# Reading a nanobody interface on a grapevine disease resistance protein

Target, a disease resistance protein from Vitis, possibly a single domain of it: MNDPVQVLQALPCLQQLALFRASVVEQMCFETSGFQKLKHLYIGLLMGLKRVNIENGALPQLETLKVGPCPQLEELPLGIRHLTPLTSLEFIDLPEELKLSMIPSKGRNYEIVEHIPNVLFLQRFSRYSTQSLRELAN

Starting binder, a 117-residue nanobody: QVQLQESGGGLVQAGGSLRLSCAASGSINSNFEMGWYRQAPGKQRELVAVILRGFARYADSVKGRFTISRDNAKNTVYLQMDSLRPEDTAVYYCNAEDVFGPLEAYWGQGTQVTVSS

Predicted complex (target, then binder):
Amino acid sequence: MNDPVQVLQALPCLQQLALFRASVVEQMCFETSGFQKLKHLYIGLLMGLKRVNIENGALPQLETLKVGPCPQLEELPLGIRHLTPLTSLEFIDLPEELKLSMIPSKGRNYEIVEHIPNVLFLQRFSRYSTQSLRELAN
Amino acid sequence: QVQLQESGGGLVQAGGSLRLSCAASGSINSNFEMGWYRQAPGKQRELVAVILRGFARYADSVKGRFTISRDNAKNTVYLQMDSLRPEDTAVYYCNAEDVFGPLEAYWGQGTQVTVSS
């Protein structure tokens, strides 16, 4: 149940990171001042991952974030609200309840993603389809 | 940019086998998730199998019958299709997506697989 973020986030030059297939990780925490130069992050195929915490000041240069599949994810990472340079957020095979929680004006989690220009929901498992956050409002 | 070229499609009797190949060229590397999707007439394109760094995922309808593999030295992904059924009839498309890139997928032109009863 070791969080690989704790070891890796002090690396001063890391610009891209893919975290996948770690067999026992249930929780991750991206800490303040961690990953100072990271621009692109993928978190997926983590079959036990339940929670991702992002502290204010973590991932200060992050431009793209892709999340999924993470079938046991219980909540959206609320700290996404802190990722102000983020221009692209993609959810891959996100549990339906979590996708619907981001519906503009109705969803409890819309506020955490509203600052992001491009939010997409990619479904791959049963049918290939994409849907933007704006399309979800309709 | 990435170019994908499928081969190996054809006509086969139910119960038979085919092996599809997809050769990738251009700016491709091990951080691309590659795989196969298929589209039957009048239906939407659907996942068949994907592979990323040795981890493979399959649609439920093909588990146990199809096997995806990747030869990184040749930048080629394969789909071994065994125990074929008429419902496997479709155009099969190779797909590649950079796990770090913008929201953009690369697609081949497709190869027809027809399974006769």

The site spans target strands bearing His40, Tyr42, Lys66, Glu90 and Leu120, loops bearing Phe20 and Leu45, and helical Arg124 and Phe125. Initially the binder's CDR3 lies over the strands, CDR2 meets the loops, and Glu33 of CDR1 pairs with target Arg124. Numbering is sequential along each chain, without an antibody scheme.

All structures and binding outcomes here are computed, not measured. Each candidate is built from and compared with the reference, the best design so far.

## 1. Arg57 to Thr and Phe100 to Ser

What happens when CDR2's Arg57 becomes Thr and CDR3's Phe100 becomes Ser? Predicted affinity decreases, and both mutations are dropped.

In the reference, Arg57 rests on target Leu45 and forms a salt bridge with Asp93, while Phe100 covers target Gln16, Leu17, Ala18 and His40. Small polar side chains probably cannot reach as far or bury as much surface. The candidate has no reliable pose, however, and neither mutation can be blamed alone.

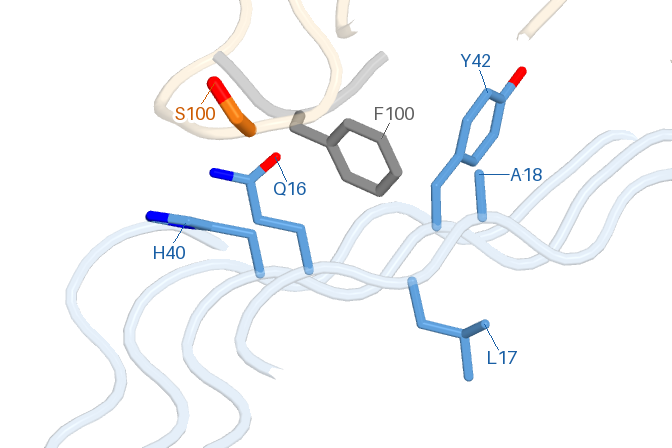
Phe100 to Ser near target Gln16, Ala18, His40 and Tyr42, with the old side chain gray, the new one orange and target residues blue. In every panel, a dashed line is a polar contact in that particular model; the description keeps to bonds found in a majority of the models.

## 2. Gly101 to Leu and Leu103 to Ile

How does CDR3 respond to Gly101 to Leu with Leu103 to Ile? The pair ranks worse and is discarded.

Gly101 hydrogen-bonds through its backbone to target Lys66, and Leu103 lies against target Glu90 and Leu120. A side chain at 101 might crowd or bend the loop, and Ile, which branches nearer the backbone, might fit differently from Leu. Without a dependable pose, both remain guesses.

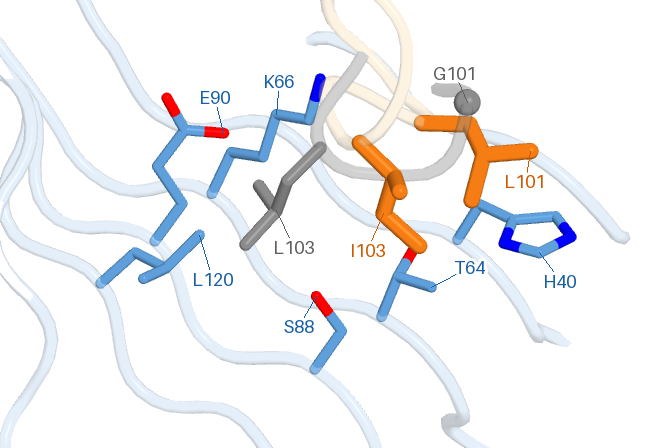
Gly101 to Leu and Leu103 to Ile, overlaid on the reference pose near target Lys66, Glu90 and Leu120.

## 3. Leu52 to Val and Gly101 to Asn

What follows from Leu52 to Val in CDR2, together with Gly101 to Asn? They are predicted to impair binding, so the reference stands.

Leu52 touches target Phe20, which the shorter Val may struggle to reach. Again the pose is uncertain. Both a nonpolar and a polar replacement for Gly101 accompany a setback, hinting that its contact with target Lys66 needs glycine's compactness or flexibility, though neither is tested alone.

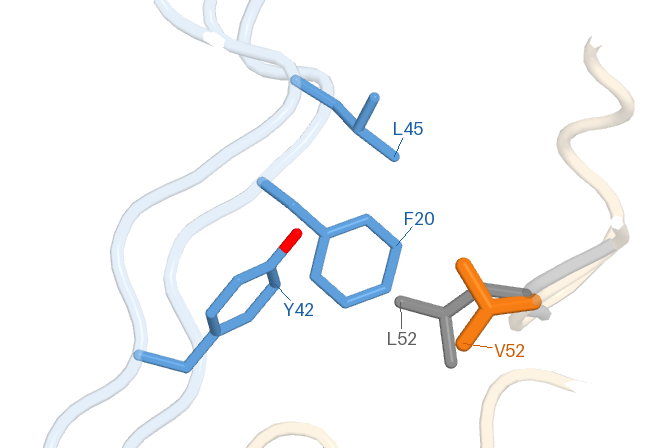
Leu52 to Val, overlaid on the reference pose beside target Phe20, Tyr42 and Leu45.

## 4. Tyr58 to Phe

What does Tyr58 to Phe do in CDR2? Predicted affinity is essentially unchanged, and Tyr stays.

Tyr58 only grazes target Phe125, and Phe makes no consistent target contact, so the hydroxyl appears to matter little. A new hydrogen bond from binder Gln44 to target Arg127 brings no evident benefit.

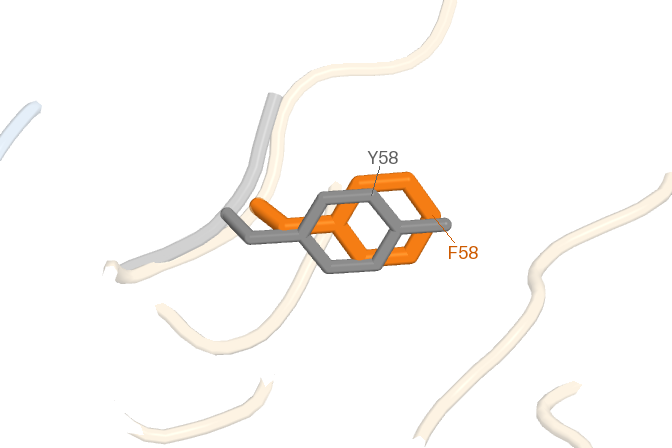
Tyr58 to Phe, with no target residue near enough to draw.

## 5. Val99 to Ile

How does Val99 to Ile fare in CDR3? It outperforms the reference in silico and takes its place.

Both side chains sit against target Tyr42, and Ile's extra carbon plausibly fills the space beside the ring better. Nearby, binder Glu97 gains a salt bridge with target Lys66, and Phe100 a backbone hydrogen bond to target His40, suggesting a better seated loop. The bond from binder Gln44 to target Arg127 also appears.

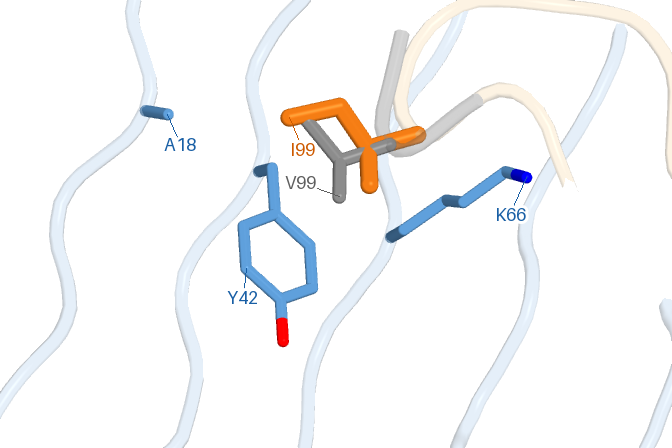
Val99 to Ile among target Ala18, Tyr42 and Lys66.

## 6. Ile99 to Glu

What about Ile99 to Glu at the same position? Predicted affinity decreases sharply, and Ile is retained.

No trustworthy pose emerges. Although target Lys66 is close, the residue that Val and Ile lean on is target Tyr42. A carboxylate is costly to shield from water, so this spot probably needs a hydrocarbon side chain.

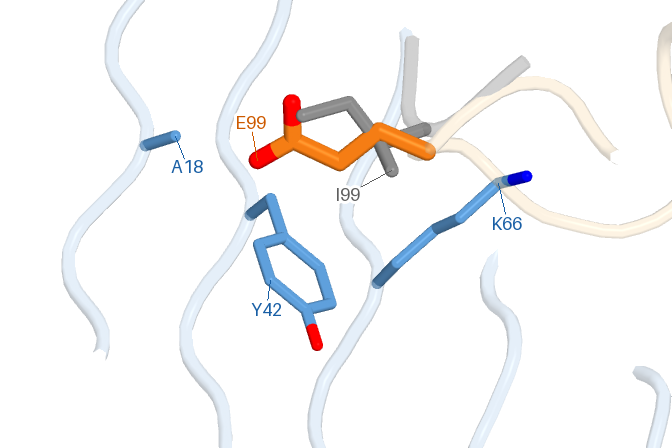
Ile99 to Glu, overlaid on the reference pose with target Ala18, Tyr42 and Lys66.

## 7. Phe100 to Leu

What is the effect of Phe100 to Leu in CDR3? The candidate ranks about level with the reference, which keeps Phe.

Leu preserves packing on target Gln16 and His40 and the backbone bond to His40. It trades target Leu17, Ala18 and a backbone bond to Thr64 for contact with Leu41, while binder Asn95 gains a hydrogen bond to target Arg124. Hydrophobic bulk seems sufficient here, with or without a ring.

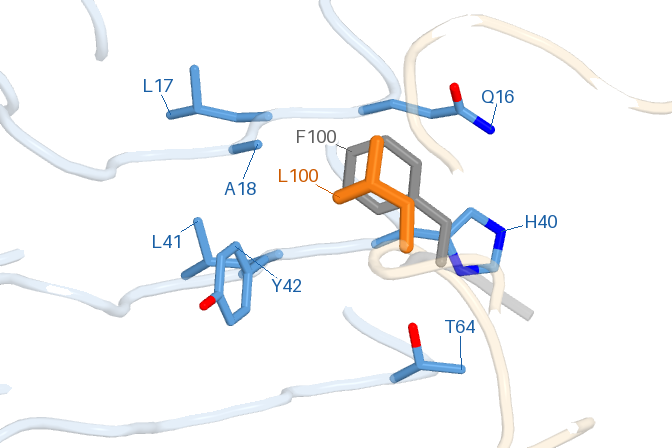
Phe100 to Leu beside target Gln16, Ala18, His40 and Leu41.

## 8. Arg57 to Tyr and Glu97 to Asp

Where does Arg57 to Tyr in CDR2, combined with Glu97 to Asp in CDR3, lead? The predicted effect is positive, and both mutations enter the reference.

Arg57 sits near target Arg124, a like charge. Tyr removes that possible repulsion, keeps contact with target Leu45 and adds Met47. The shorter Asp97 holds the salt bridge to target Lys66, loses the one to Arg124, and remains near acidic Glu90. Binder framework residues Tyr37 and Leu47 now engage target Arg124. Either mutation, or both, could account for the gain.

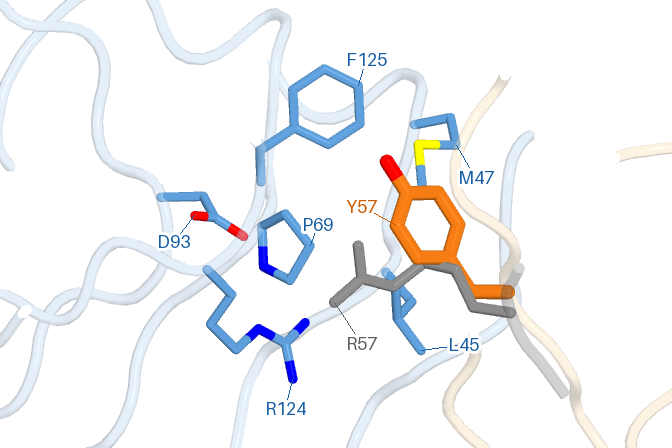
Arg57 to Tyr with target Leu45, Met47, Asp93 and Arg124.

## 9. Asp97 to Phe

What comes of Asp97 to Phe? Predicted affinity increases, making this candidate the reference.

Phe gives up the salt bridge with target Lys66, escapes the like charge of Glu90, and packs against target Tyr42, Ile92 and Arg124. Burying these surfaces is apparently worth more than the ion pair. The pose also moves: binder Glu33 and Val50 reach target Leu45, Tyr37 hydrogen-bonds to target Arg124, and several framework contacts with target Arg127 and Tyr128 disappear. Some of the benefit may come from this repositioning.

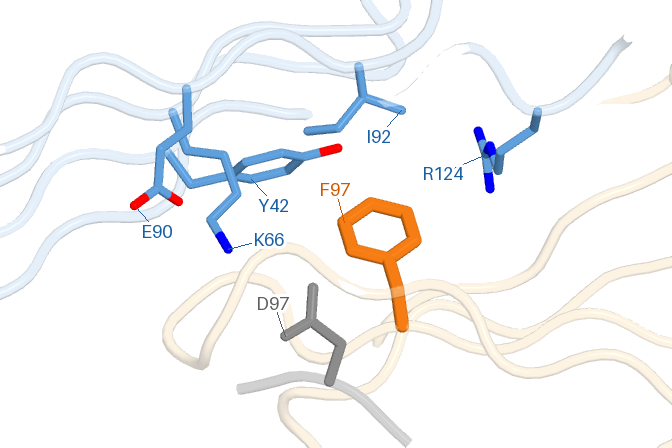
Asp97 to Phe amid target Tyr42, Lys66, Glu90, Ile92 and Arg124.

## 10. Leu103 to Lys

How is binding expected to respond to Leu103 to Lys in CDR3? The candidate ranks far worse and is set aside.

Leu103 now nestles among target Lys66, Glu90, Ile92, Leu120, Phe121, Leu122 and Thr130, with a backbone hydrogen bond to Thr130. Lys merely brushes Lys66 and Glu90, forming no salt bridge, and binder Asn95 loses its bond to target Arg124. The likely cause is that a charged side chain cannot settle into this largely hydrophobic patch.

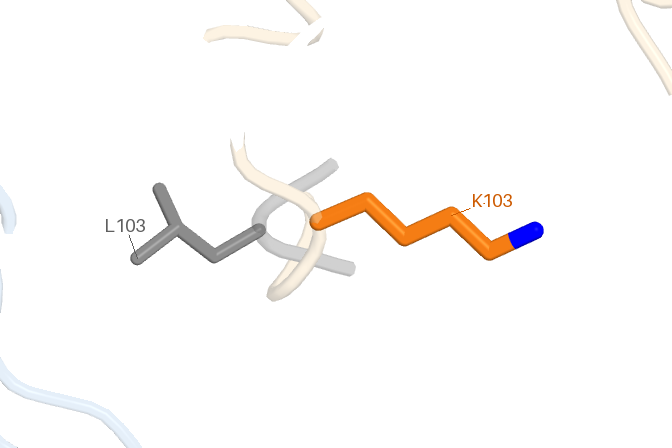
Leu103 to Lys, with the reference binder overlaid on the candidate's pose.

## 11. Asn95 to Tyr and Leu103 to Glu

What do Asn95 to Tyr and Leu103 to Glu, both in CDR3, do together? The predicted effect is strongly negative, and neither is kept.

Tyr95 maintains the hydrogen bond to target Arg124 and adds packing there. Glu103 retains only target Leu120, and binder Leu52 and Arg53 lose contacts with target Leu45 and Phe20, respectively. Given the result with Lys, charge at 103 is the likelier culprit, but Tyr95 may contribute.

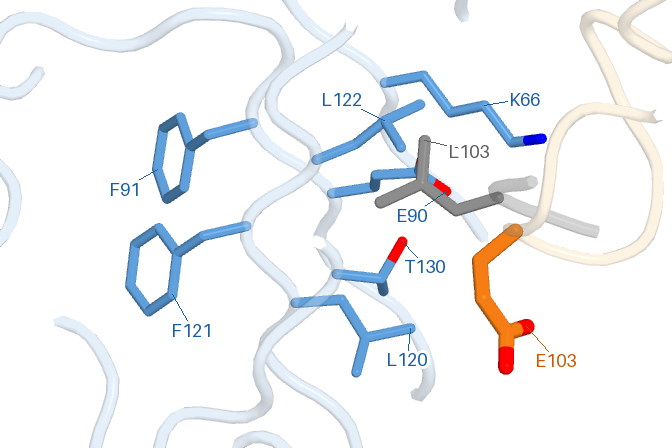
Leu103 to Glu near target Lys66, Glu90, Leu120, Leu122 and Thr130.

## 12. Ala105 to Trp

What results from Ala105 to Trp in CDR3? It underperforms in silico, so Ala remains.

Trp keeps Ala's contacts with target Leu122 and Arg124 and adds Ile92. Across the interface, though, binder Glu33 and Leu52 leave target Leu45, and Arg53 leaves target Phe20. The large ring may nudge the binder out of position, a cost that new contacts from Glu33 and Val50 seemingly do not repay.

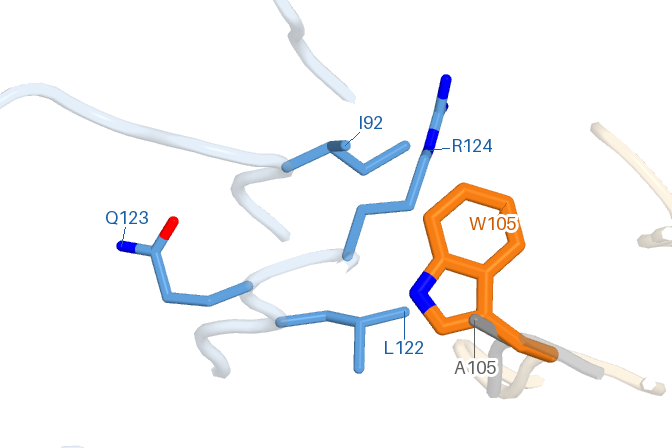
Ala105 to Trp beside target Ile92, Leu122 and Arg124.

## 13. Asp98 to Ser

What does Asp98 to Ser mean for CDR3? Predicted binding holds steady, and the reference keeps Asp.

Both residues hydrogen-bond to target Lys66 through the backbone, which probably explains why the side chain's charge is dispensable. Small gains and losses elsewhere have no clear net effect.

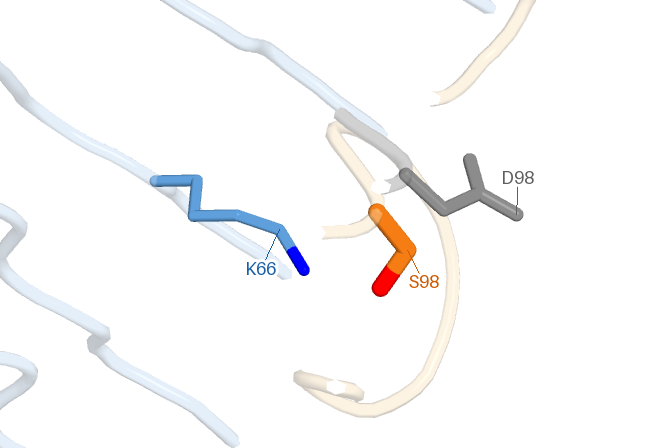
Asp98 to Ser next to target Lys66.

## 14. Glu33 to Phe

How does Glu33 to Phe play out in CDR1? The mutation is predicted to impair binding and is not adopted.

Phe still touches target Leu45 and adds Pro69, but cannot replace Glu's salt bridge with target Arg124. Binder Phe97 also loses that arginine, and Leu52 loses target Leu45. Unlike the acid at 97, this one seems more valuable than an aromatic ring, perhaps because it holds Arg124 in place.

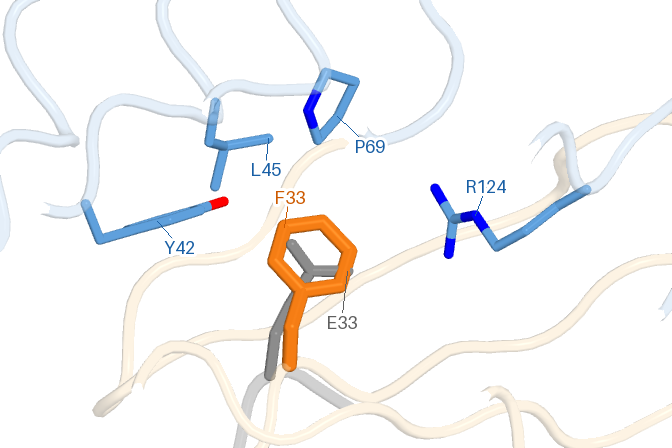
Glu33 to Phe among target Tyr42, Leu45, Pro69 and Arg124.

## 15. Asn95 to Asp

What changes with Asn95 to Asp in CDR3? The ranking is much the same, and Asn stays.

The hydrogen bond to target Arg124 becomes a salt bridge, while binder Asp98 loses its bond to target Lys66 and Phe100 its contact with target Tyr42. These changes may cancel, or another acid may add little when binder Glu33 already pairs with the arginine.

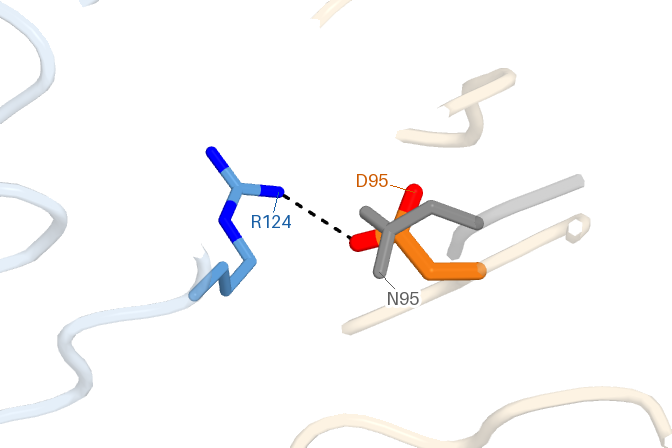
Asn95 to Asp beside target Arg124.

## What the target wants from a binder

The best design is candidate 9, which differs from the start by Arg57 to Tyr, Glu97 to Phe (by way of Asp) and Val99 to Ile. It ranks far better than the starting binder, and its interface is predicted with confidence.

Final sequence: QVQLQESGGGLVQAGGSLRLSCAASGSINSNFEMGWYRQAPGKQRELVAVILRGFAYYADSVKGRFTISRDNAKNTVYLQMDSLRPEDTAVYYCNAFDIFGPLEAYWGQGTQVTVSS

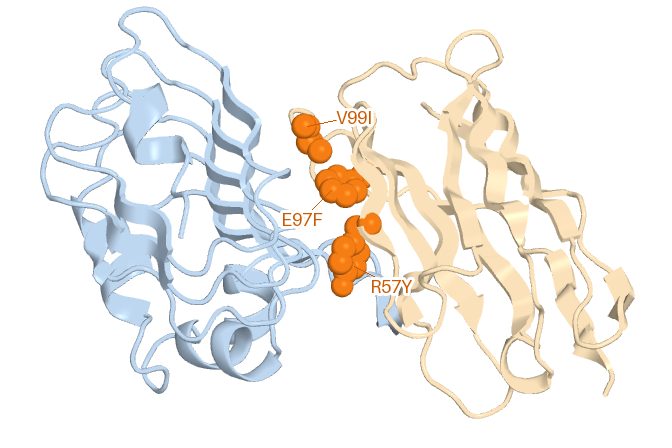
The final complex, with the target pale blue, the binder pale orange and side chains that differ from the start as orange spheres.

The predictions favor a hydrophobic CDR3 across the target's strands: Phe97 against target Tyr42 and Ile92, Ile99 against Tyr42, Phe or Leu at 100 over Gln16 and His40, and Leu103 in the patch around Leu120 and Leu122. Binder positions 98 and 101 hold target Lys66 through the backbone. Asp or Ser serves at 98, while Gly is the safer choice at 101.

Target Arg124 is best served in these models by acidic Glu33, supported by Tyr37 and by Asn or Asp at 95. In CDR2, Leu52 and Phe55 cover the area around target Phe20, and Tyr57 meets target Met47, although its individual benefit is untested.

The predictions argue against burying charge at binder positions 99 or 103, replacing the small Ala105 with a bulky ring, and trading away Glu33's salt bridge for extra packing.